# Mutations in a nanobody designed against a Nonomuraea anti-sigma factor antagonist

The target was an anti-sigma factor antagonist from Nonomuraea.

Target sequence: MIVRPDGEGTVLLAGELDTLGARVLREHLESWFLRPSGRRLVLDASAVTFMDVAGLRVLVWAHERLGESGGELVLRRPAHPVLRLLDVCGPHGLVIDLD

Starting nanobody, numbered sequentially along the chain: QVQLQESGGGLVQAGGSLRLSCAVSGIPASRLDTYWYRQAPGKQRELVAIILTRGTTAYADSAKGRFTISRDNTKNTVYLQMDNLKPEDTAVYYCNARRGSAEYWGQGTQVTVSS

In silico complex, binder last:
């Protein structure tokens, strides 16, 4: 799992968002939340090749964390594996942008 | 044999509304992931909206707040409701459906928005 900042408030995700990938993502986002950053976090999921419920839990956690502080999480350009899991398990209020 | 047929396009003034239909035959529409694309002359085809088999929807930025994708299983049809239309929405709109590796396209319907 690769987690890479791509400018202000955007993080690029690549690879497998499984148990290990979710842990990597969570650690990066915990660090991100410690900064005086904007209220909007964009996770670009176009290069995610796999996602399971461990990945979904991290996305929901981040969504709820930002919501508590008046912020917004946007899941951008989710690849098909991400869309499939959200369709099966429900989107849990996650905001999805296609572009 | 799975087939998609779009309808509902036409000429409309800016600020107006249209509802596009993608009639599905040969399979229940609820078994397909359905996509609306559009292509303006000289531009690349762009994804506008999706509806997945369990009803999850998502939109491009240009469509958010103005367009709504929906599915009516009794009519086996997927709709794109387009409100507050702008000249920039002028394009041929295509219905695309997917089941696993299988992919189907309609022939497209022209939408023209005049000022």
């Amino acid at each position: 799992m690769i987690v890479r900042p791509d400018g202000e408030g955007t993080v690029l995700l690549a690879g497998e968002l499984d148990t290990l990938g979710a842990r990597v993502l969570r650690e990066h986002l915990e660090s991100w939340f410690l900064r005086p950053s904007g209220r909007r976090l964009v996770l670009d999921a176009s290069a995610v090749t796999f996602m399971d419920v461990a990945g979904l839990r991290v996305l929901v956690w981040a969504h709820e964390r930002l919501g508590e502080s008046g912020g917004e999480l946007v899941l951008r350009r989710p690849a098909h594996p991400v869309l499939r899991l959200l369709d099966v398990c429900g989107p849990h209020g996650l905001v999805i942008d296609l572009d | 044999q799975v087939q998609l047929q779009e309808s509902g396009g036409g000429l409309v003034q800016a600020g107006g509304s249209l509802r596009l239909s993608c009639a599905v035959s040969g399979i229940p529409a609820s078994r397909l992931d359905t996509y609306w694309y559009r292509q303006a002359p000289g531009k690349q085809r762009e994804l506008v909206a999706i509806i997945l088999t369990r009803g999850t929807t998502a939109y491009a930025d240009s469509a958010k707040g103005r367009f709504t994708i929906s599915r009516d299983n009794t009519k086996n049809t997927v709709y794109l409701q387009m409100d507050n239309l702008k000249p920039e929405d002028t394009a041929v709109y295509y219905c695309n459906a997917r089941r696993g590796s299988a992919e189907y396209w309609g022939q497209g319907t022209q939408v023209t928005v005049s000022s």

All structures and binding effects were predicted computationally, with mutants compared by a model's interface score, and none was measured.

## Mutant 1: p.Asp33Tyr, p.Ala58Trp and p.Ser101Asp

Together, the binder mutations p.Asp33Tyr, p.Ala58Trp and p.Ser101Asp were predicted to weaken binding greatly relative to the starting design, which remained the parent. In that design, Asp33 (CDR1) formed a salt bridge with target Arg84, Ala58 (CDR2) rested against target Ile96 and Leu98, and Ser101 (CDR3) had no stable contact. The mutant could not be placed reliably on the target, and no single mutation could be blamed.

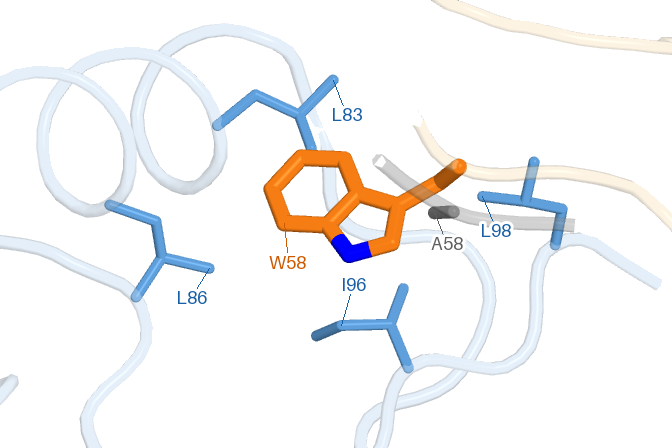
Close-up of p.Ala58Trp, with the old side chain in gray, the new one in orange and target Leu83, Leu86, Ile96 and Leu98 in blue. Each close-up shows one of several predicted models, with close polar atoms joined by dashes; the text follows the consensus of the predictions, so the two can differ.

## Mutant 2: p.Ala58Trp

Alone, p.Ala58Trp was far inferior to the parent by the score and was discarded. A bulky indole replaced the methyl group beside target Ile96 and Leu98, and no dependable binding mode emerged. The interface may have been unable to accommodate the ring in this background.

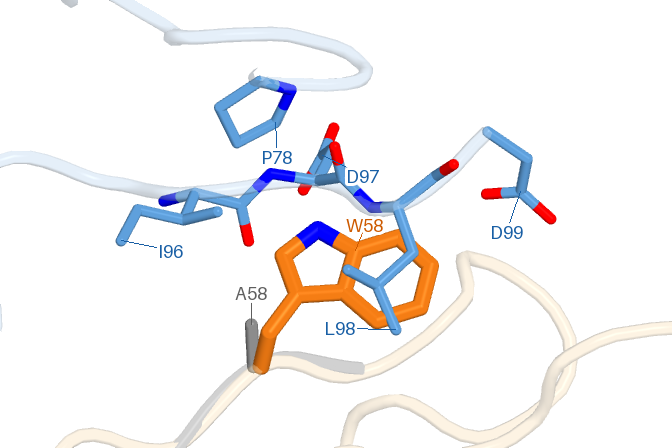
The p.Ala58Trp mutant laid onto the parent's pose, near target Pro78 and Ile96 to Asp99.

## Mutant 3: p.Tyr35Ser

The CDR1 mutation p.Tyr35Ser was predicted to be advantageous, and this mutant became the parent. Tyr35 had only grazed target His80, and Ser35 made no persistent contact. Binder Ile50 also lost its contact with target Leu83, so the contacts did not explain the gain.

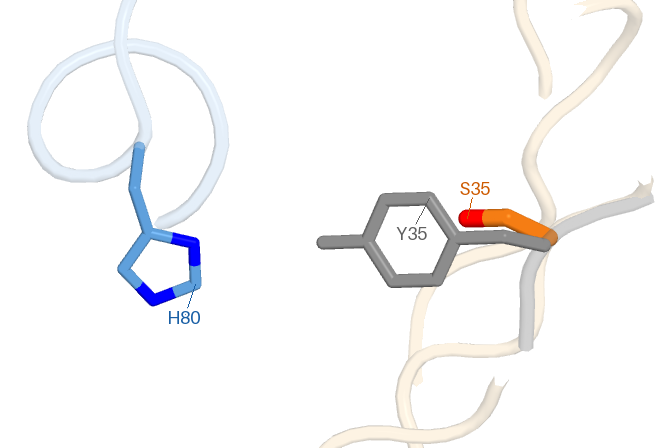
The p.Tyr35Ser site beside target His80.

## Mutant 4: p.Arg98Tyr

In CDR3, p.Arg98Tyr was predicted to be severely damaging and was not kept. Binder Arg98 had no consistent partner on the target, yet exchanging its flexible, positive side chain for an aromatic one left the complex without a reliable arrangement. No direct contact accounted for this.

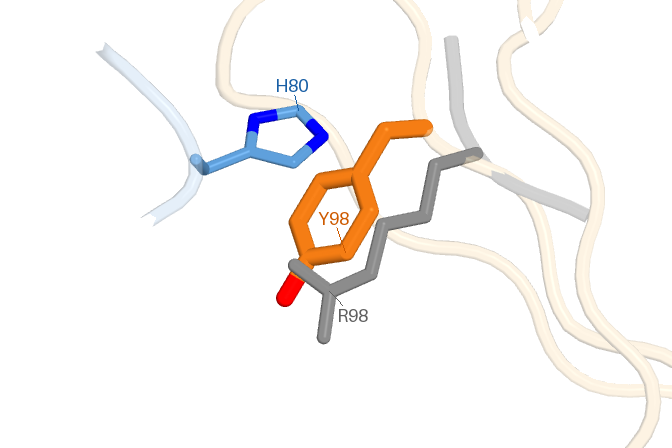
Close-up of p.Arg98Tyr with target His80.

## Mutant 5: p.Thr53Ser, p.Arg54Ala and p.Ala58Leu

The CDR2 mutations p.Thr53Ser, p.Arg54Ala and p.Ala58Leu were jointly predicted to diminish binding, and the parent was retained. Ser53 kept a backbone hydrogen bond to target Asp87 but lacked the threonine's side-chain bonds to target Arg84 and Asp87. Ala54 no longer reached target Val88, while Leu58 met the same residues as alanine.

Elsewhere, binder Asp33 lost its salt bridge, and binder Tyr59 and Lys64 lost hydrogen bonds to the target backbone at Leu98 and Ile96, respectively. The thinner polar network probably caused the decline, although the mutations' shares could not be separated.

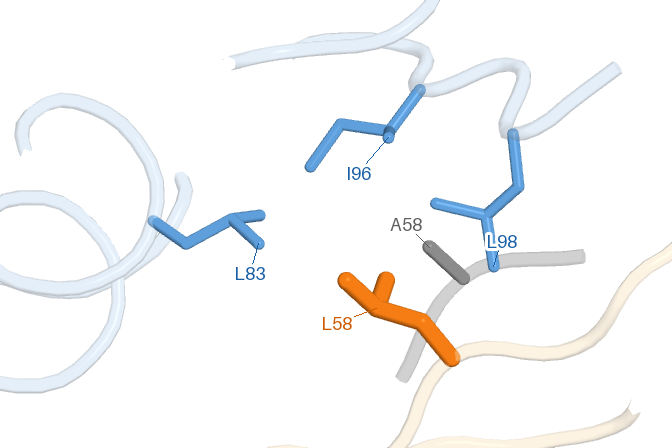
The p.Ala58Leu site among target Leu83, Ile96 and Leu98.

## Mutant 6: p.Asp33Lys, p.Thr53Ser and p.Gly55Tyr

The mutant carrying p.Asp33Lys, p.Thr53Ser and p.Gly55Tyr was markedly inferior by the score and was dropped. It gave no trustworthy complex. Lysine put a positive charge where Asp33 had paired with target Arg84, serine replaced a threonine bonded to target Arg84 and Asp87, and tyrosine added bulk where Gly55 had skimmed that aspartate. Repulsion, lost hydrogen bonds and crowding were all plausible causes.

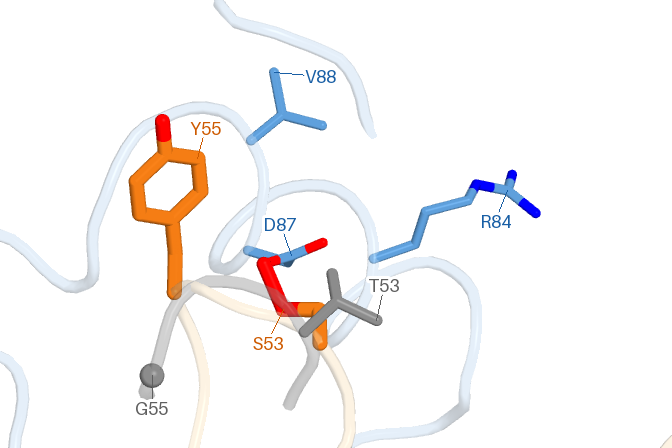
Close-up of p.Thr53Ser and p.Gly55Tyr with target Arg84, Asp87 and Val88.

## Mutant 7: p.Ala58Ile

The mutation p.Ala58Ile was predicted to weaken binding and was not adopted. Like alanine, isoleucine lay against target Ile96 and Leu98, gaining no new partner. Hydrogen bonds were lost from binder Thr53 to target Arg84, and from binder Tyr59 and Lys64 to the target backbone. The same backbone bonds had disappeared in mutant 5, suggesting that a larger aliphatic side chain held the chains apart here.

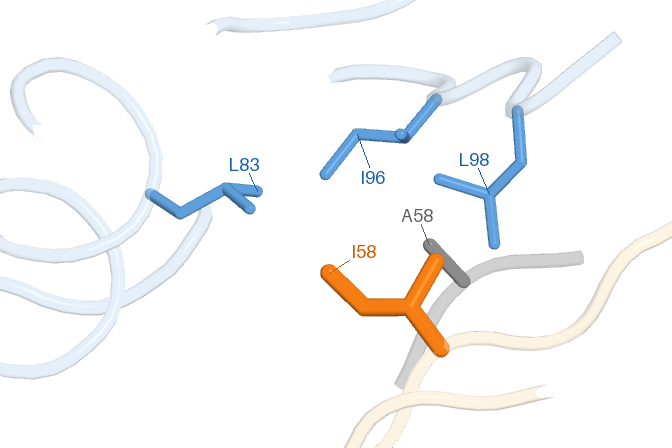
The p.Ala58Ile site with target Leu83, Ile96 and Leu98.

## Mutant 8: p.Ala58Trp

Introduced into the Ser35 parent, p.Ala58Trp was predicted to diminish binding sharply and was set aside. As in mutant 2, replacing the small residue next to target Ile96 and Leu98 left the binder's placement uncertain. Ser35 was evidently not enough to make tryptophan acceptable.

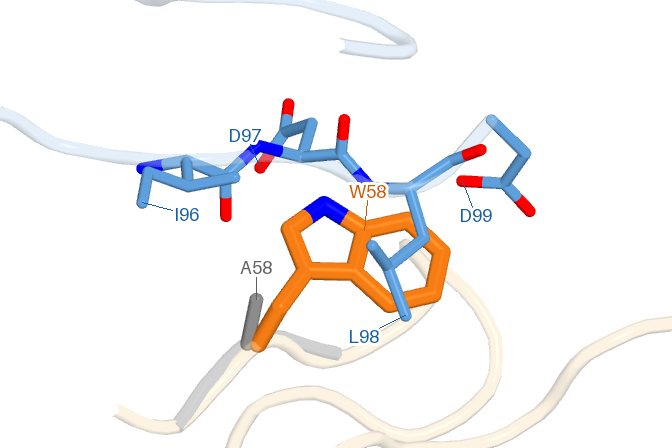
The p.Ala58Trp mutant superimposed on the parent's pose, beside target Ile96, Asp97, Leu98 and Asp99.

## Mutant 9: p.Asp33Glu, p.Ala58Trp and p.Tyr59Phe

Combining p.Asp33Glu, p.Ala58Trp and p.Tyr59Phe was predicted to be highly damaging, so the parent stood. No well-defined complex was obtained. Glutamate preserved the charge that had paired with target Arg84, and phenylalanine could in principle keep the main-chain bond from Tyr59 to target Leu98. Because tryptophan alone had already caused a large decline, the effects of these conservative mutations remained unknown.

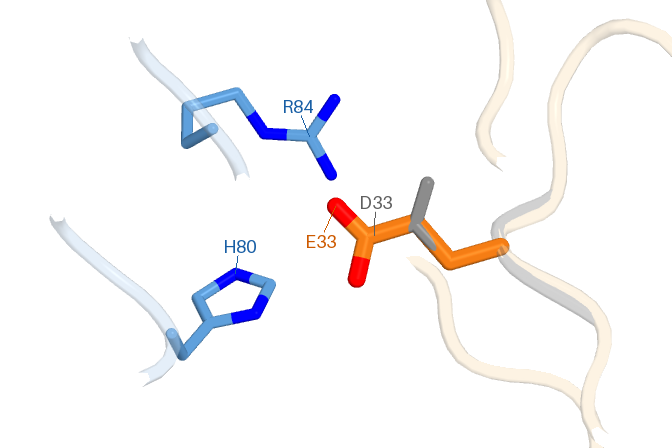
The p.Asp33Glu site, overlaid on the parent's pose, with target His80 and Arg84.

## Mutant 10: p.Thr53Asn

By the score, p.Thr53Asn was inferior to the parent and was not carried forward. Asn53 retained the hydrogen bond to target Arg84 and the backbone bond to target Asp87, but lost the side-chain bond to Asp87. Threonine's short, branched side chain probably positioned a donor for that carboxylate better than the longer amide did.

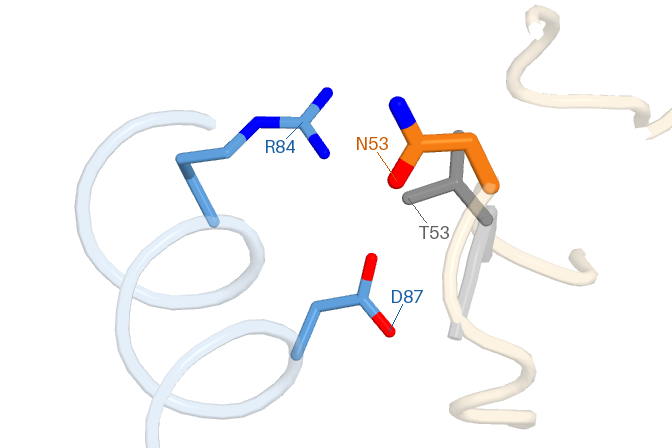
Close-up of p.Thr53Asn with target Arg84 and Asp87.

## Mutant 11: p.Asp33Tyr, p.Ala58Trp and p.Arg98Tyr

Together, p.Asp33Tyr, p.Ala58Trp and p.Arg98Tyr were predicted to boost binding, and all three entered the parent. Tyr33 gave up the salt bridge to target Arg84 but removed a negative charge from beside target Asp87. It hydrogen-bonded to target His80 and lay along the helix at His80, Leu83, Arg84 and Asp87. Trp58 kept the contacts with target Ile96 and Leu98 and extended to Leu83 and Pro91, while binder Tyr98 leaned against target His80.

CDR2 also adjusted. Ile50 replaced Leu52 against target Leu83, Thr53 lost its bond to target Arg84 and settled against Asp87, and Arg54 exchanged its main-chain bond to target Asp87 for one to that residue's backbone. Since Trp58 and Tyr98 had each been damaging alone, the aromatic residues appeared to depend on one another.

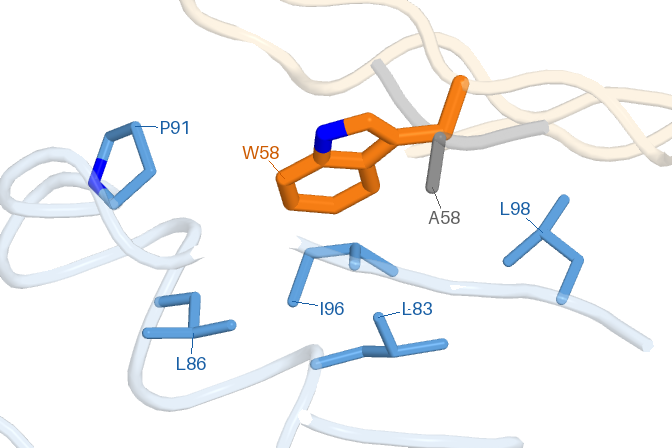
The p.Ala58Trp site among target Leu83, Leu86, Pro91, Ile96 and Leu98.

## Mutant 12: p.Tyr33Ile, p.Trp58Gln and p.Tyr59Phe

The set p.Tyr33Ile, p.Trp58Gln and p.Tyr59Phe was predicted to weaken binding substantially and was rejected. Ile33 touched target Arg84 and Asp87 but no longer His80 or Leu83, and Gln58 lost target Leu83 and Pro91. Phe59, like tyrosine, only brushed target Leu98. Binder Arg54 regained a backbone bond to target Asp87 but lost contact with Gly90. Reduced aromatic coverage was a likely cause, though no mutation was isolated.

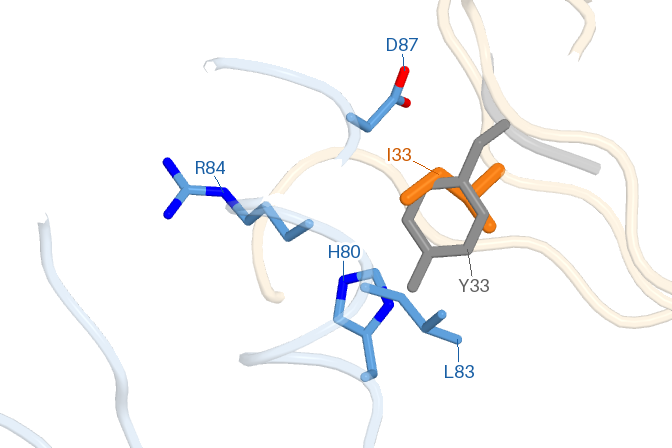
Close-up of p.Tyr33Ile with target His80, Leu83, Arg84 and Asp87.

## Mutant 13: p.Tyr98Arg

The reversion p.Tyr98Arg was far inferior by the score, and binder Tyr98 was kept. Without its ring against target His80, the binder had no reliable orientation. Tyrosine was thus favored here alongside Tyr33 and Trp58, the opposite of its effect without them in mutant 4.

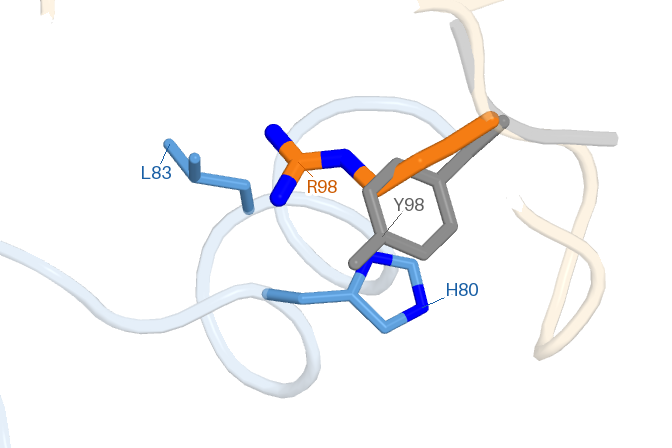
The p.Tyr98Arg mutant laid onto the parent's pose, with target His80 and Leu83.

## Mutant 14: p.Ser101Asp

The CDR3 mutation p.Ser101Asp was predicted to strengthen binding and was incorporated into the parent. Whereas serine had made only glancing contact with target His80, aspartate hydrogen-bonded to it and formed a salt bridge with target Arg84. This gave the arginine an acidic partner again, which apparently outweighed the loss of binder Arg54's contacts with target Gly90 and the Asp87 backbone.

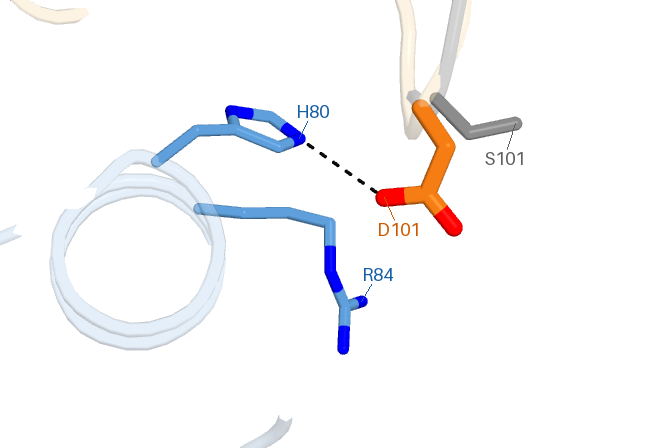
The p.Ser101Asp site beside target His80 and Arg84.

## Mutant 15: p.Tyr33Thr, p.Leu52Asp and p.Asp101Glu

In combination, p.Tyr33Thr, p.Leu52Asp and p.Asp101Glu were predicted to be severely damaging, and none was retained. No credible complex was available to inspect. Threonine was probably too small to cover the helix as Tyr33 had, Asp52 put a like charge where leucine had met target Asp87, and the longer Glu101 may have fitted target His80 and Arg84 less well.

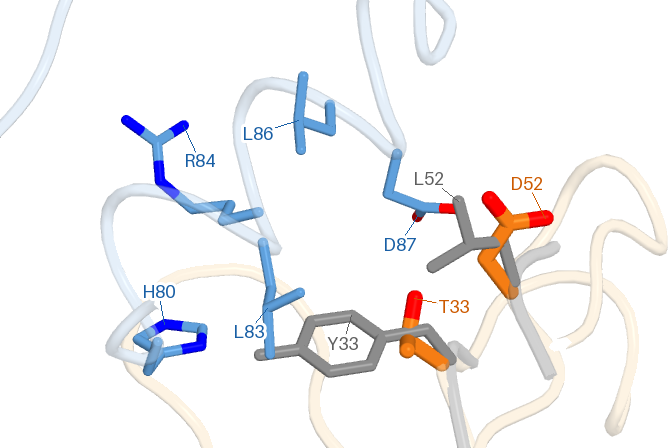
The p.Tyr33Thr and p.Leu52Asp sites, overlaid on the parent's pose, with target His80, Leu83, Arg84, Leu86 and Asp87.

## Mutant 16: p.Asp101Ala

On its own, p.Asp101Ala was predicted to diminish binding greatly, and aspartate was kept. Alanine's side chain could neither hydrogen-bond to target His80 nor pair with Arg84, and the binding mode became uncertain. These losses may not have been the whole explanation, because serine had supported a defined complex without either interaction.

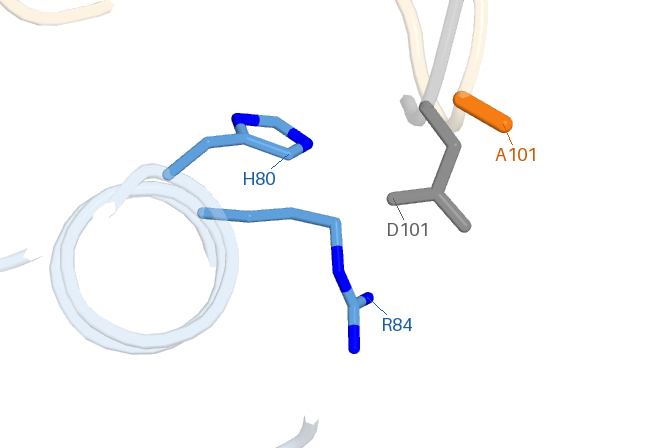
The p.Asp101Ala mutant superimposed on the parent's pose, near target His80 and Arg84.

## Mutant 17: p.Tyr98Arg

Made in the Asp101 parent, p.Tyr98Arg was inferior by the score and was not adopted. This time the complex remained defined, with binder Arg98 touching and hydrogen-bonding to target His80. However, binder Asp101 lost both its bond to His80 and its salt bridge to target Arg84. Arginine may have competed for the histidine or drawn the nearby aspartate away from the target.

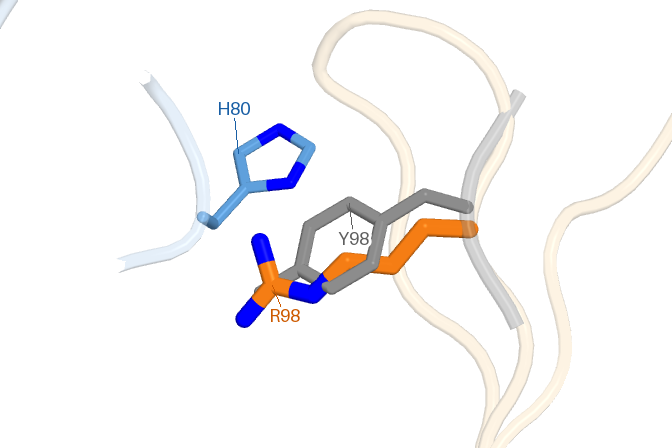
Close-up of p.Tyr98Arg with target His80.

## Final design: p.Asp33Tyr, p.Tyr35Ser, p.Ala58Trp, p.Arg98Tyr and p.Ser101Asp

Mutant 14 was the best design overall. It was far superior to the starting nanobody by the score, and its interface was predicted with confidence.

Final sequence: QVQLQESGGGLVQAGGSLRLSCAVSGIPASRLYTSWYRQAPGKQRELVAIILTRGTTWYADSAKGRFTISRDNTKNTVYLQMDNLKPEDTAVYYCNAYRGDAEYWGQGTQVTVSS

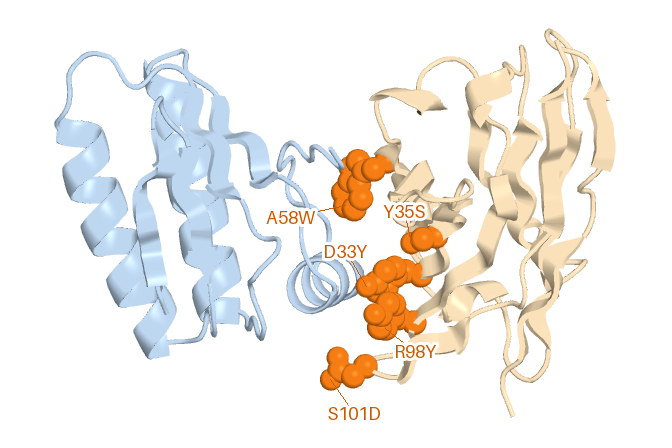
The whole final complex, with the target in pale blue, the binder in pale orange and the side chains that differ from the start as orange spheres.

The predictions favored a binder that covered both the target helix from His80 to Asp87 and the adjoining hydrophobic patch. Binder Tyr33 supplied a broad ring and a hydrogen bond along the helix, Tyr98 supplied a ring against target His80, and Trp58 spanned target Leu83, Leu86, Pro91, Ile96 and Leu98, supported by binder Leu47 and Ile50. The preferred polar residues were Asp101, facing target His80 and Arg84, and Thr53, hydrogen-bonded to target Asp87. Serine was favored over tyrosine at binder position 35, for no evident reason.

The predictions disfavored introducing Trp58 or Tyr98 alone, isoleucine at binder position 58, asparagine at 53, alanine at 101, and restoring Arg98 once the aromatic set was present. Placing like charges against target Arg84 or Asp87 also appeared unfavorable, although this was tested only alongside other mutations.